The starting design is a 75-residue minibinder with three helices. Its target is fungal non-histone chromosomal protein 6, a DNA-binding protein.

Target sequence: MPKAATKSKSGKGAKGGRKKDPNAPKRGLSAYMFFANEQRDNVREENPGISFGQVGKILGERWKALTDKQRAPYEAKAAADKKRYEDEKQAYNAQADGDDDSSS

Starting design: MKERIERRLERALRRAIRNGWSFERFMEEIERIEREIEREVPEEEKEETMEFFEFQVDEAMDEFFAAEERRRRAQ

Co-folded model of the target and the binder:
Amino acid sequence: MPKAATKSKSGKGAKGGRKKDPNAPKRGLSAYMFFANEQRDNVREENPGISFGQVGKILGERWKALTDKQRAPYEAKAAADKKRYEDEKQAYNAQADGDDDSSS
Amino acid sequence: MKERIERRLERALRRAIRNGWSFERFMEEIERIEREIEREVPEEEKEETMEFFEFQVDEAMDEFFAAEERRRRAQ
């Protein structure tokens, strides 16, 4: 079935089909989202047949139960992804601000 | 329907943050929304719609935990 990963779906027209620039950078993932993506399959294997909301509940409970040390790798991934987003956003804005005019 | 899901989850998140809901209370609202969507969605759209719902819940969860951390650090 269409996974969230078939976002192509989405990216373009699904978001209300407006002027969202398809070249605009996407927000970086948070530490929680890295954790949830990593653990979702495990939760489903341990709890066959539960609803999507119940998967989220278990993931959130596990996230809250982590120690600071256990969260650190996810925080590192999130920081790296935030930097990527910021770099892409800066490049995107420079292009939109007519940066070409100054270099040309 | 997808826009309705986004709005319902955003509203639930805003209320949770404003009222300081516990995680359990927040998840009760998420599960209530899920049941309503499952009843309203045509069977042929259900799988895609619920996958979209799952993605939106992940985003809402992220913001819920960020708000909890801000409150904790302000203590």

The binder meets the target with its second and third helices. Binder F23 and F65 rest on the target helix around G60 and K64, while binder E34, E54, D58 and D62 make polar contacts. All structures and outcomes here are computed, not measured. Each trial edits the template, the best design so far, and edited positions always belong to the binder.

## Trial 1

Is predicted binding better after E to S at position 3 and F to Y at 23? E3 has no steady contact; F23 lies against target K57, G60, E61 and K64.

No, it's worse. Y23 hydrogen-bonds to the target backbone but leaves target E61 and K64, perhaps trading away useful packing.

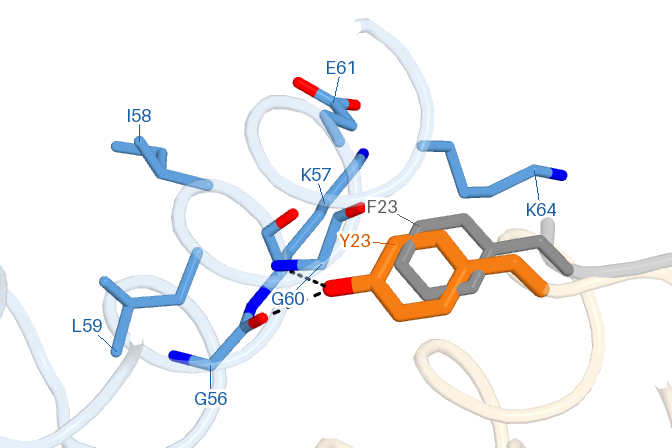
F to Y at 23 near target K57, G60, E61 and K64, with the old side chain gray, the new one orange and the target blue. Throughout, dashed lines are the polar contacts of just the one model drawn; the discussion ignores those that don't recur across predictions.

## Trial 2

What do E to Q at 34, D to L at 62 and F to A at 65 do to the modelled complex? E34 hydrogen-bonds to target S51, F52 and G53, D62 to target S30, and F65 covers target Y32, G60, W63 and K64.

They weaken it greatly, leaving no reliable pose. Removing a large ring and altering two polar anchors may be too much at once.

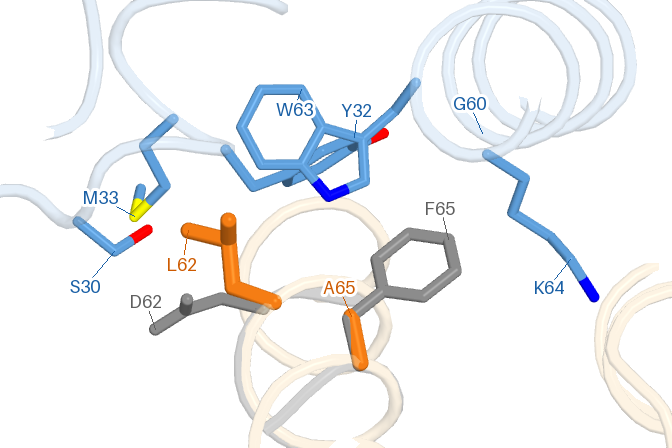
F to A at 65 and D to L at 62, laid onto the earlier pose near target S30, Y32 and W63.

## Trial 3

Are F to I at 23, E to D at 48, M to P at 50 and E to P at 59 a predicted improvement? F23 lies along the target helix, M50 touches target F52, E59 grazes target M33, and E48 has no steady partner.

No, a large step backward, with no dependable pose. Two prolines probably disrupt the third helix, obscuring the other edits.

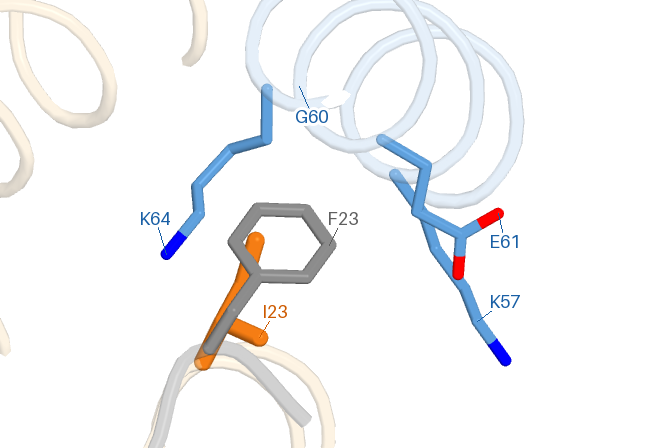
F to I at 23 near target K57, G60, E61 and K64.

## Trial 4

Are E to R at 47, M to G at 50, E to L at 51 and D to I at 58 neutral for predicted binding? Neither glutamate has a steady contact, M50 touches target F52, and D58 forms a salt bridge with target R40.

No, they're beneficial, and this becomes the template. L51 takes over target F52, which R47 and G50 only brush, and I58 settles against target Y32, M33 and L59. Binder E31 also gains a salt bridge to target K57. Covering nonpolar surface plausibly outweighs the bridge lost at 58.

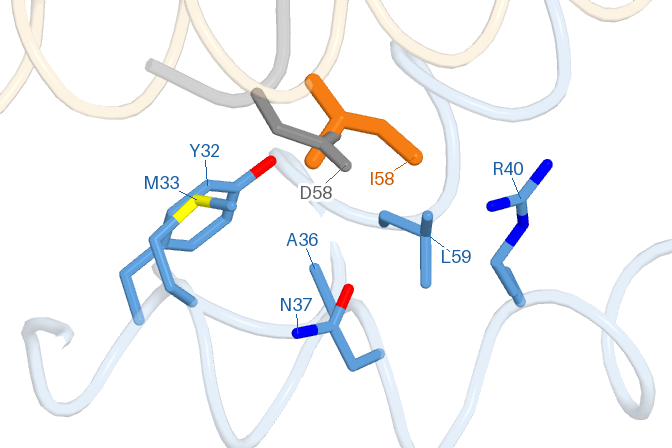
D to I at 58 near target Y32, M33, R40 and L59.

## Trial 5

Do F to L at 23, F to M at 53 and E to M at 54 push predicted affinity up or down? F23 lies along the target helix, F53 touches target G53, and E54 pairs with target R40 and R44.

Down, sharply. L23 hardly reaches the target, M53 loses contact, and M54 still packs but cannot form salt bridges. Each loss could contribute.

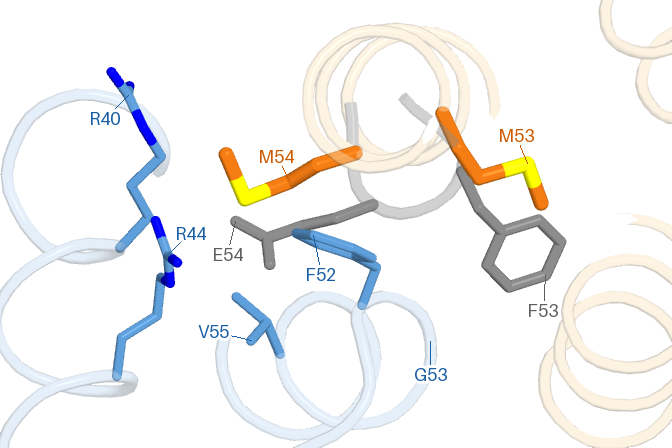
E to M at 54 and F to M at 53 near target R40, R44, F52 and G53.

## Trial 6

Is modelled binding better after E to Q at 31, R to F at 47, E to S at 54 and M to L at 61? E31 pairs with target K57, R47 brushes target F52, E54 bridges both target arginines, and M61 touches target Y32.

No, it's much worse. L61 stays on target Y32, but the other three make only glancing contacts. The lost salt bridges are a likely cause.

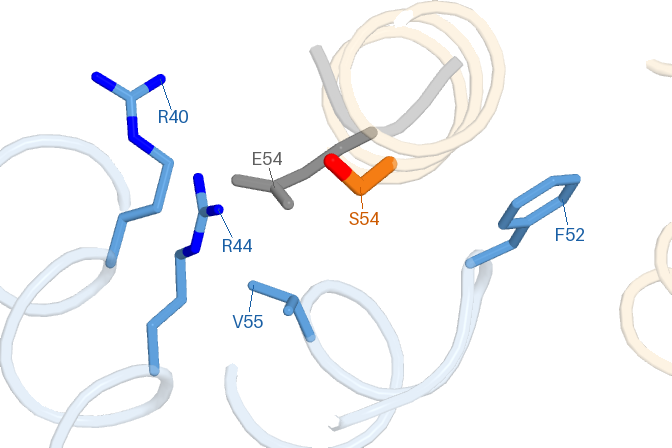
E to S at 54 near target R40, R44, F52 and V55.

## Trial 7

What do E to D at 34, L to I at 51, E to N at 54 and E to A at 59 do to predicted binding strength? E34, L51 and E54 all contact target F52, E54 also holds the arginines, and E59 grazes target M33.

They weaken it severely, and no trustworthy pose emerges. Disturbing three contacts around one target ring may unseat the binder.

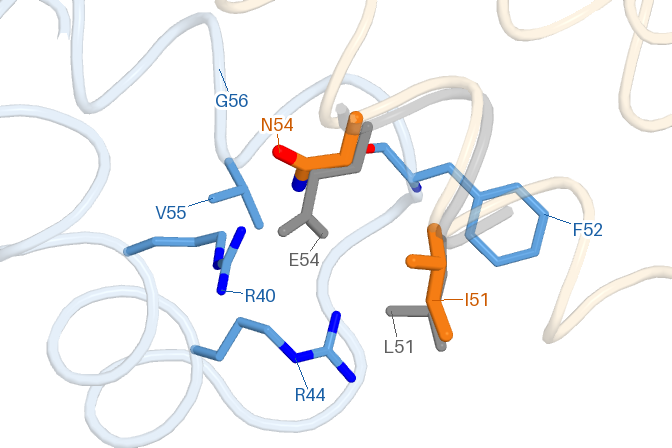
E to N at 54 and L to I at 51 near target R40, R44 and F52.

## Trial 8

Do E to L at 31 and E to D at 34 improve on the template in the prediction? E31 pairs with target K57; E34 hydrogen-bonds to target S51 and the backbone of F52 and G53.

No, they're roughly equal, so the template stays. L31 trades the salt bridge for packing on target G53 and Q54, while D34 keeps the bonds to target S51 and G53. Aspartate alone therefore seems unlikely to explain trial 7.

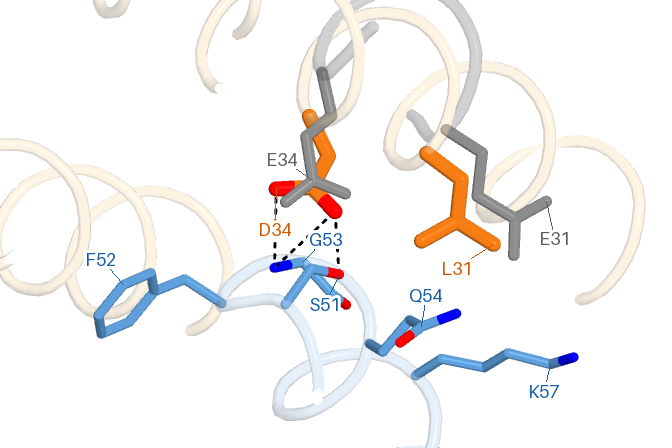
E to D at 34 and E to L at 31 near target S51, G53, Q54 and K57.

## Trial 9

Are F to M at 23 and E to R at 34 neutral in the model? F23 spans target K57 to K64, and E34 bonds to target S51, F52 and G53.

No, they're very detrimental. M23 reaches only target E61 and K64, and R34 loses its bonds to target S51 and G53. Backbone NH groups at the start of a helix generally suit an acceptor, which arginine's side chain is not.

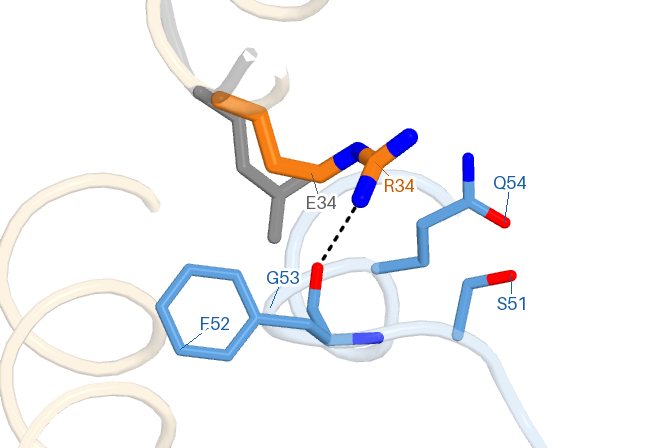
E to R at 34 near target S51, F52, G53 and Q54.

## Trial 10

Which way does computed affinity go with K to R at 46, F to V at 53, M to F at 61 and F to M at 65? K46 brushes target F52, F53 touches target G53, and M61 and F65 share target Y32.

Far down. F61 adds contacts with target G56 and K57, but M65 leaves target G60, V53 moves to target F52, and binder E34 loses hydrogen bonds. The bulkier F61 may disturb the fit.

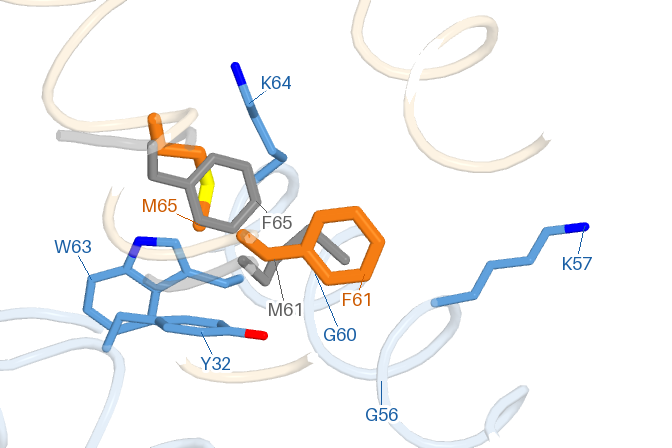
F to M at 65 and M to F at 61 near target Y32, G56, G60 and W63.

## Trial 11

Is predicted binding better after E to R at 6, F to D at 55 and F to L at 64? F55 skims target R40; the others have no steady contact.

Better, yes, and all three enter the template. D55 forms a salt bridge with target R40. That is the likeliest reason, since R6 and L64 stay off the interface, though it isn't tested alone.

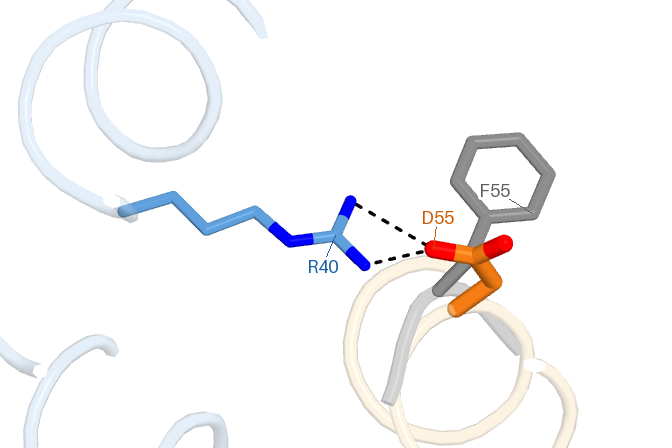
F to D at 55 beside target R40.

## Trial 12

What do M to W at 27, G to M at 50 and F to Q at 65 do to the modelled complex? M27 rests on target K57, G50 grazes target F52, and F65 covers target Y32 and W63.

They weaken it drastically, leaving the pose uncertain. Tryptophan may crowd the interface, and polar glutamine is probably a poor substitute for the ring.

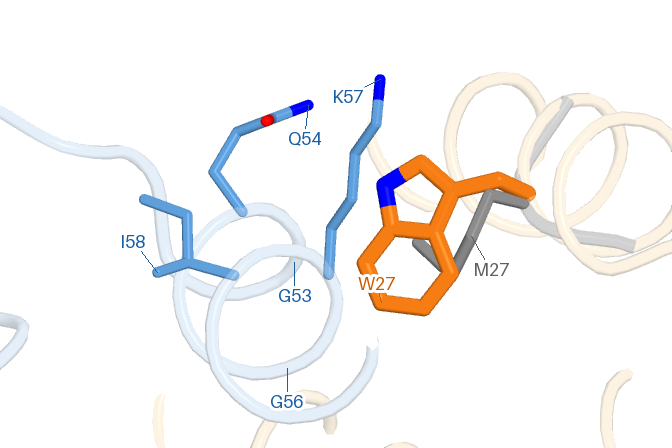
M to W at 27, laid onto the earlier pose near target G53, Q54 and K57.

## Trial 13

Are F to W at 53, D to N at 62 and E to A at 68 a predicted improvement? F53 touches target G53, D62 hydrogen-bonds to target S30 and rests on Y32 and M33, and E68 has no steady partner.

No, a step backward. N62 keeps the same contacts and W53 moves to target F52, which does little to explain the decline.

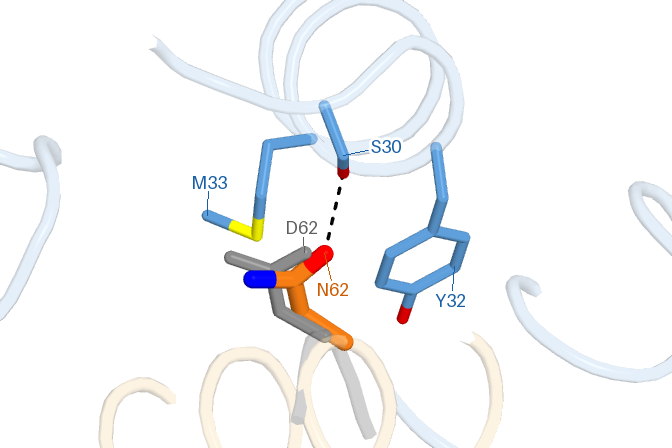
D to N at 62 near target S30, Y32 and M33, with the old binder laid onto the new pose.

## Trial 14

Are E to K at 34, G to L at 50, L to A at 51 and F to L at 65 neutral for computed binding? The first three sit around target F52, and F65 covers target Y32, G60, W63 and K64.

No, they're highly detrimental. The pose shifts, the first three positions lose contact, and L65 retains only target Y32. Both ends of the interface seem to loosen.

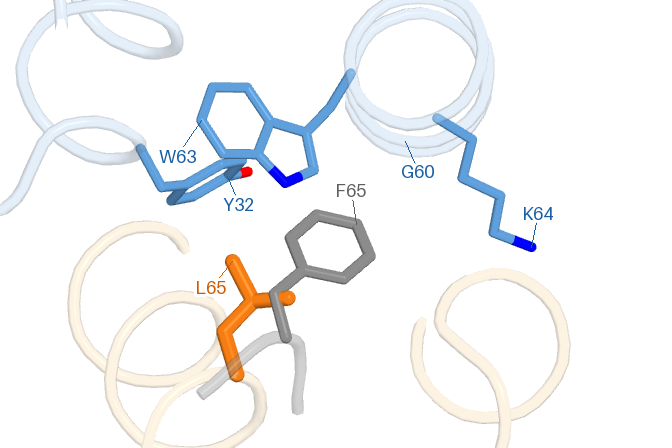
F to L at 65 near target Y32, G60, W63 and K64.

## Trial 15

Do E to L at 31 and M to L at 61 raise or lower predicted affinity? E31 bonds to target Q54 and K57; M61 touches target Y32 and G56.

They raise it, giving a new template. L31 lies on target G53 and Q54, and L61 stays on target Y32. Leucine may suit the exposed backbone at a glycine, but L31 brought no net gain in trial 8, so the credit stays with the pair.

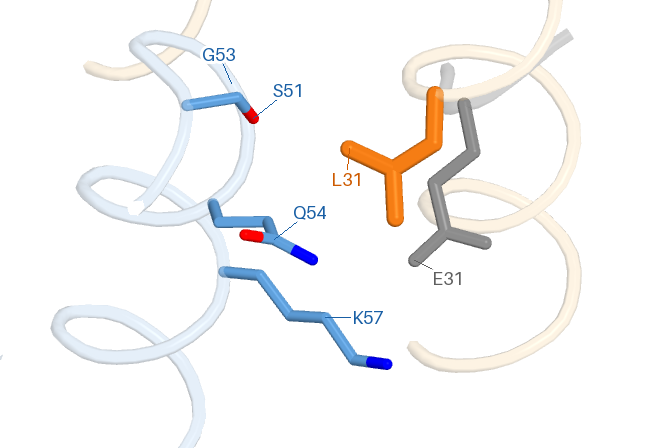
E to L at 31 near target G53, Q54 and K57.

## Trial 16

Is modelled binding better after G to M at 50, L to E at 51 and D to E at 55? G50 grazes target F52, L51 rests on it, and D55 pairs with target R40.

No, it's worse. The binder shifts, M50 and E51 make no steady contact, and E55 pairs with target R18 instead. Binder E54 also loses target R40. Removing the leucine may let the helix slide.

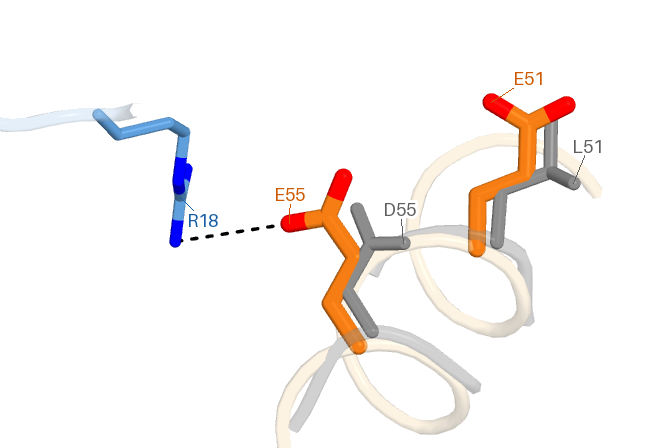
L to E at 51 and D to E at 55 with target R18, the old binder laid onto the new pose.

## Trial 17

What do R to M at 47 and E to D at 54 do to predicted binding strength? R47 brushes target F52; E54 bridges target R40 and R44 and lies against F52 and V55.

They weaken it greatly. M47 loses contact, D54 bridges only target R44, and binder E34 loses hydrogen bonds. Glutamate's length appears to matter as well as its charge.

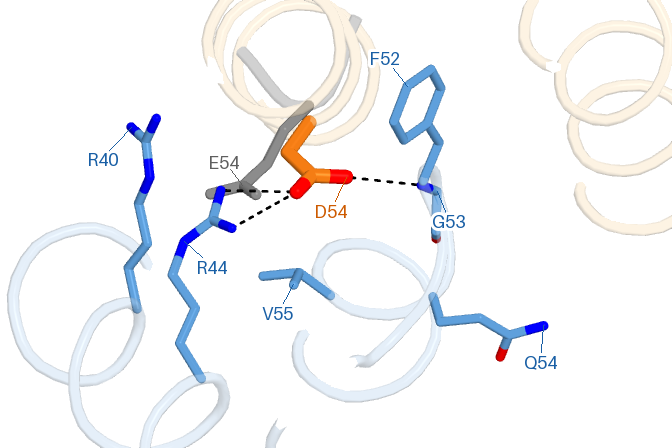
E to D at 54 near target R40, R44, F52 and V55.

## Trial 18

Are M to D at 27 and L to I at 51 expected to improve binding? M27 rests on target K57, and L51 on target F52.

No, they're a large step backward. Both keep their partners, so the contacts don't explain it. Aspartate and isoleucine do both favor helices less than the residues they replace.

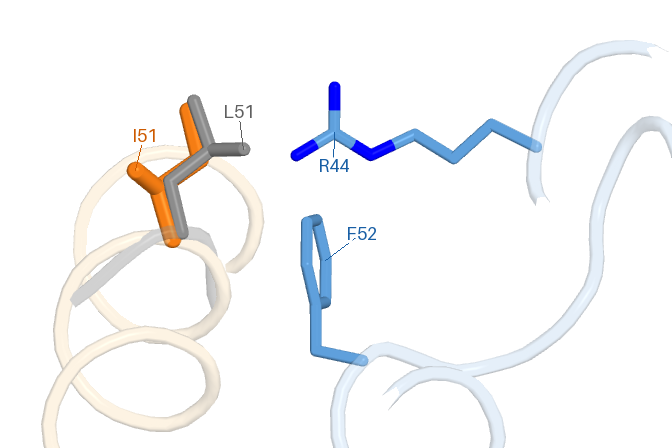
L to I at 51 near target R44 and F52.

## Trial 19

Are E to N at 34, R to Q at 47 and E to L at 68 neutral in the prediction? E34 hydrogen-bonds to target S51, F52 and G53, R47 brushes target F52, and E68 has no steady contact.

Yes, about neutral, and the template stays. N34 and Q47 touch only lightly, while binder L61 gains target G56. The hydrogen bonds at 34 are apparently not indispensable.

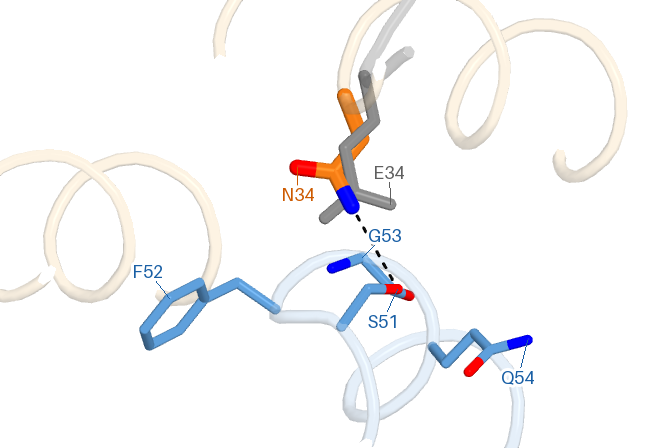
E to N at 34 near target S51, F52 and G53.

## What the target wants

The best design comes from trial 15 and carries the edits of trials 4, 11 and 15. It has a confident modelled interface and is predicted to bind far better than the start.

Final design: MKERIRRRLERALRRAIRNGWSFERFMEEILRIEREIEREVPEEEKRETGLFFEDQVIEALDELFAAEERRRRAQ

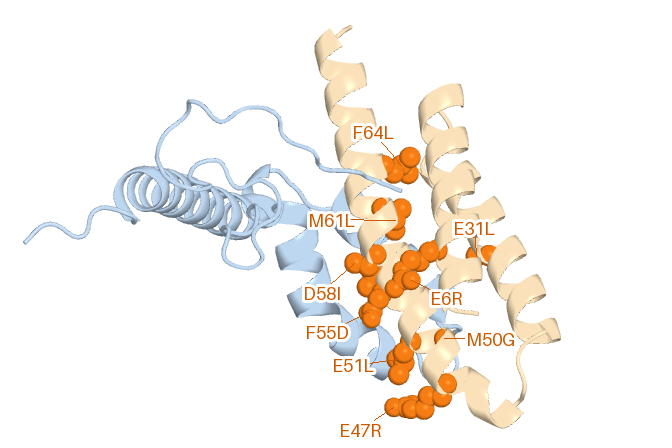
The final complex, with the target pale blue, the binder pale orange and side chains that differ from the start as orange spheres.

Because the edits came in groups, individual preferences are inferences. The predictions favor phenylalanine at binder positions 23 and 65, against the target surface around G60 and K64. They favor aliphatic cover elsewhere: I58 and L61 at target Y32, L51 at target F52, L31 at target G53 and M27 at target K57. Binder F53 and D62 also seem worth keeping.

Target R40 and R44 call for acids, with glutamate at binder position 54 reaching both and aspartate at 55 adding a bridge to R40. Binder position 34 takes glutamate, with aspartate or asparagine apparently tolerated.

The predictions disfavor replacing F23, E54 or F65, since every variant that does so fares worse. They also argue against positive charge at 34, replacing the leucine at 51 and putting prolines in the third helix.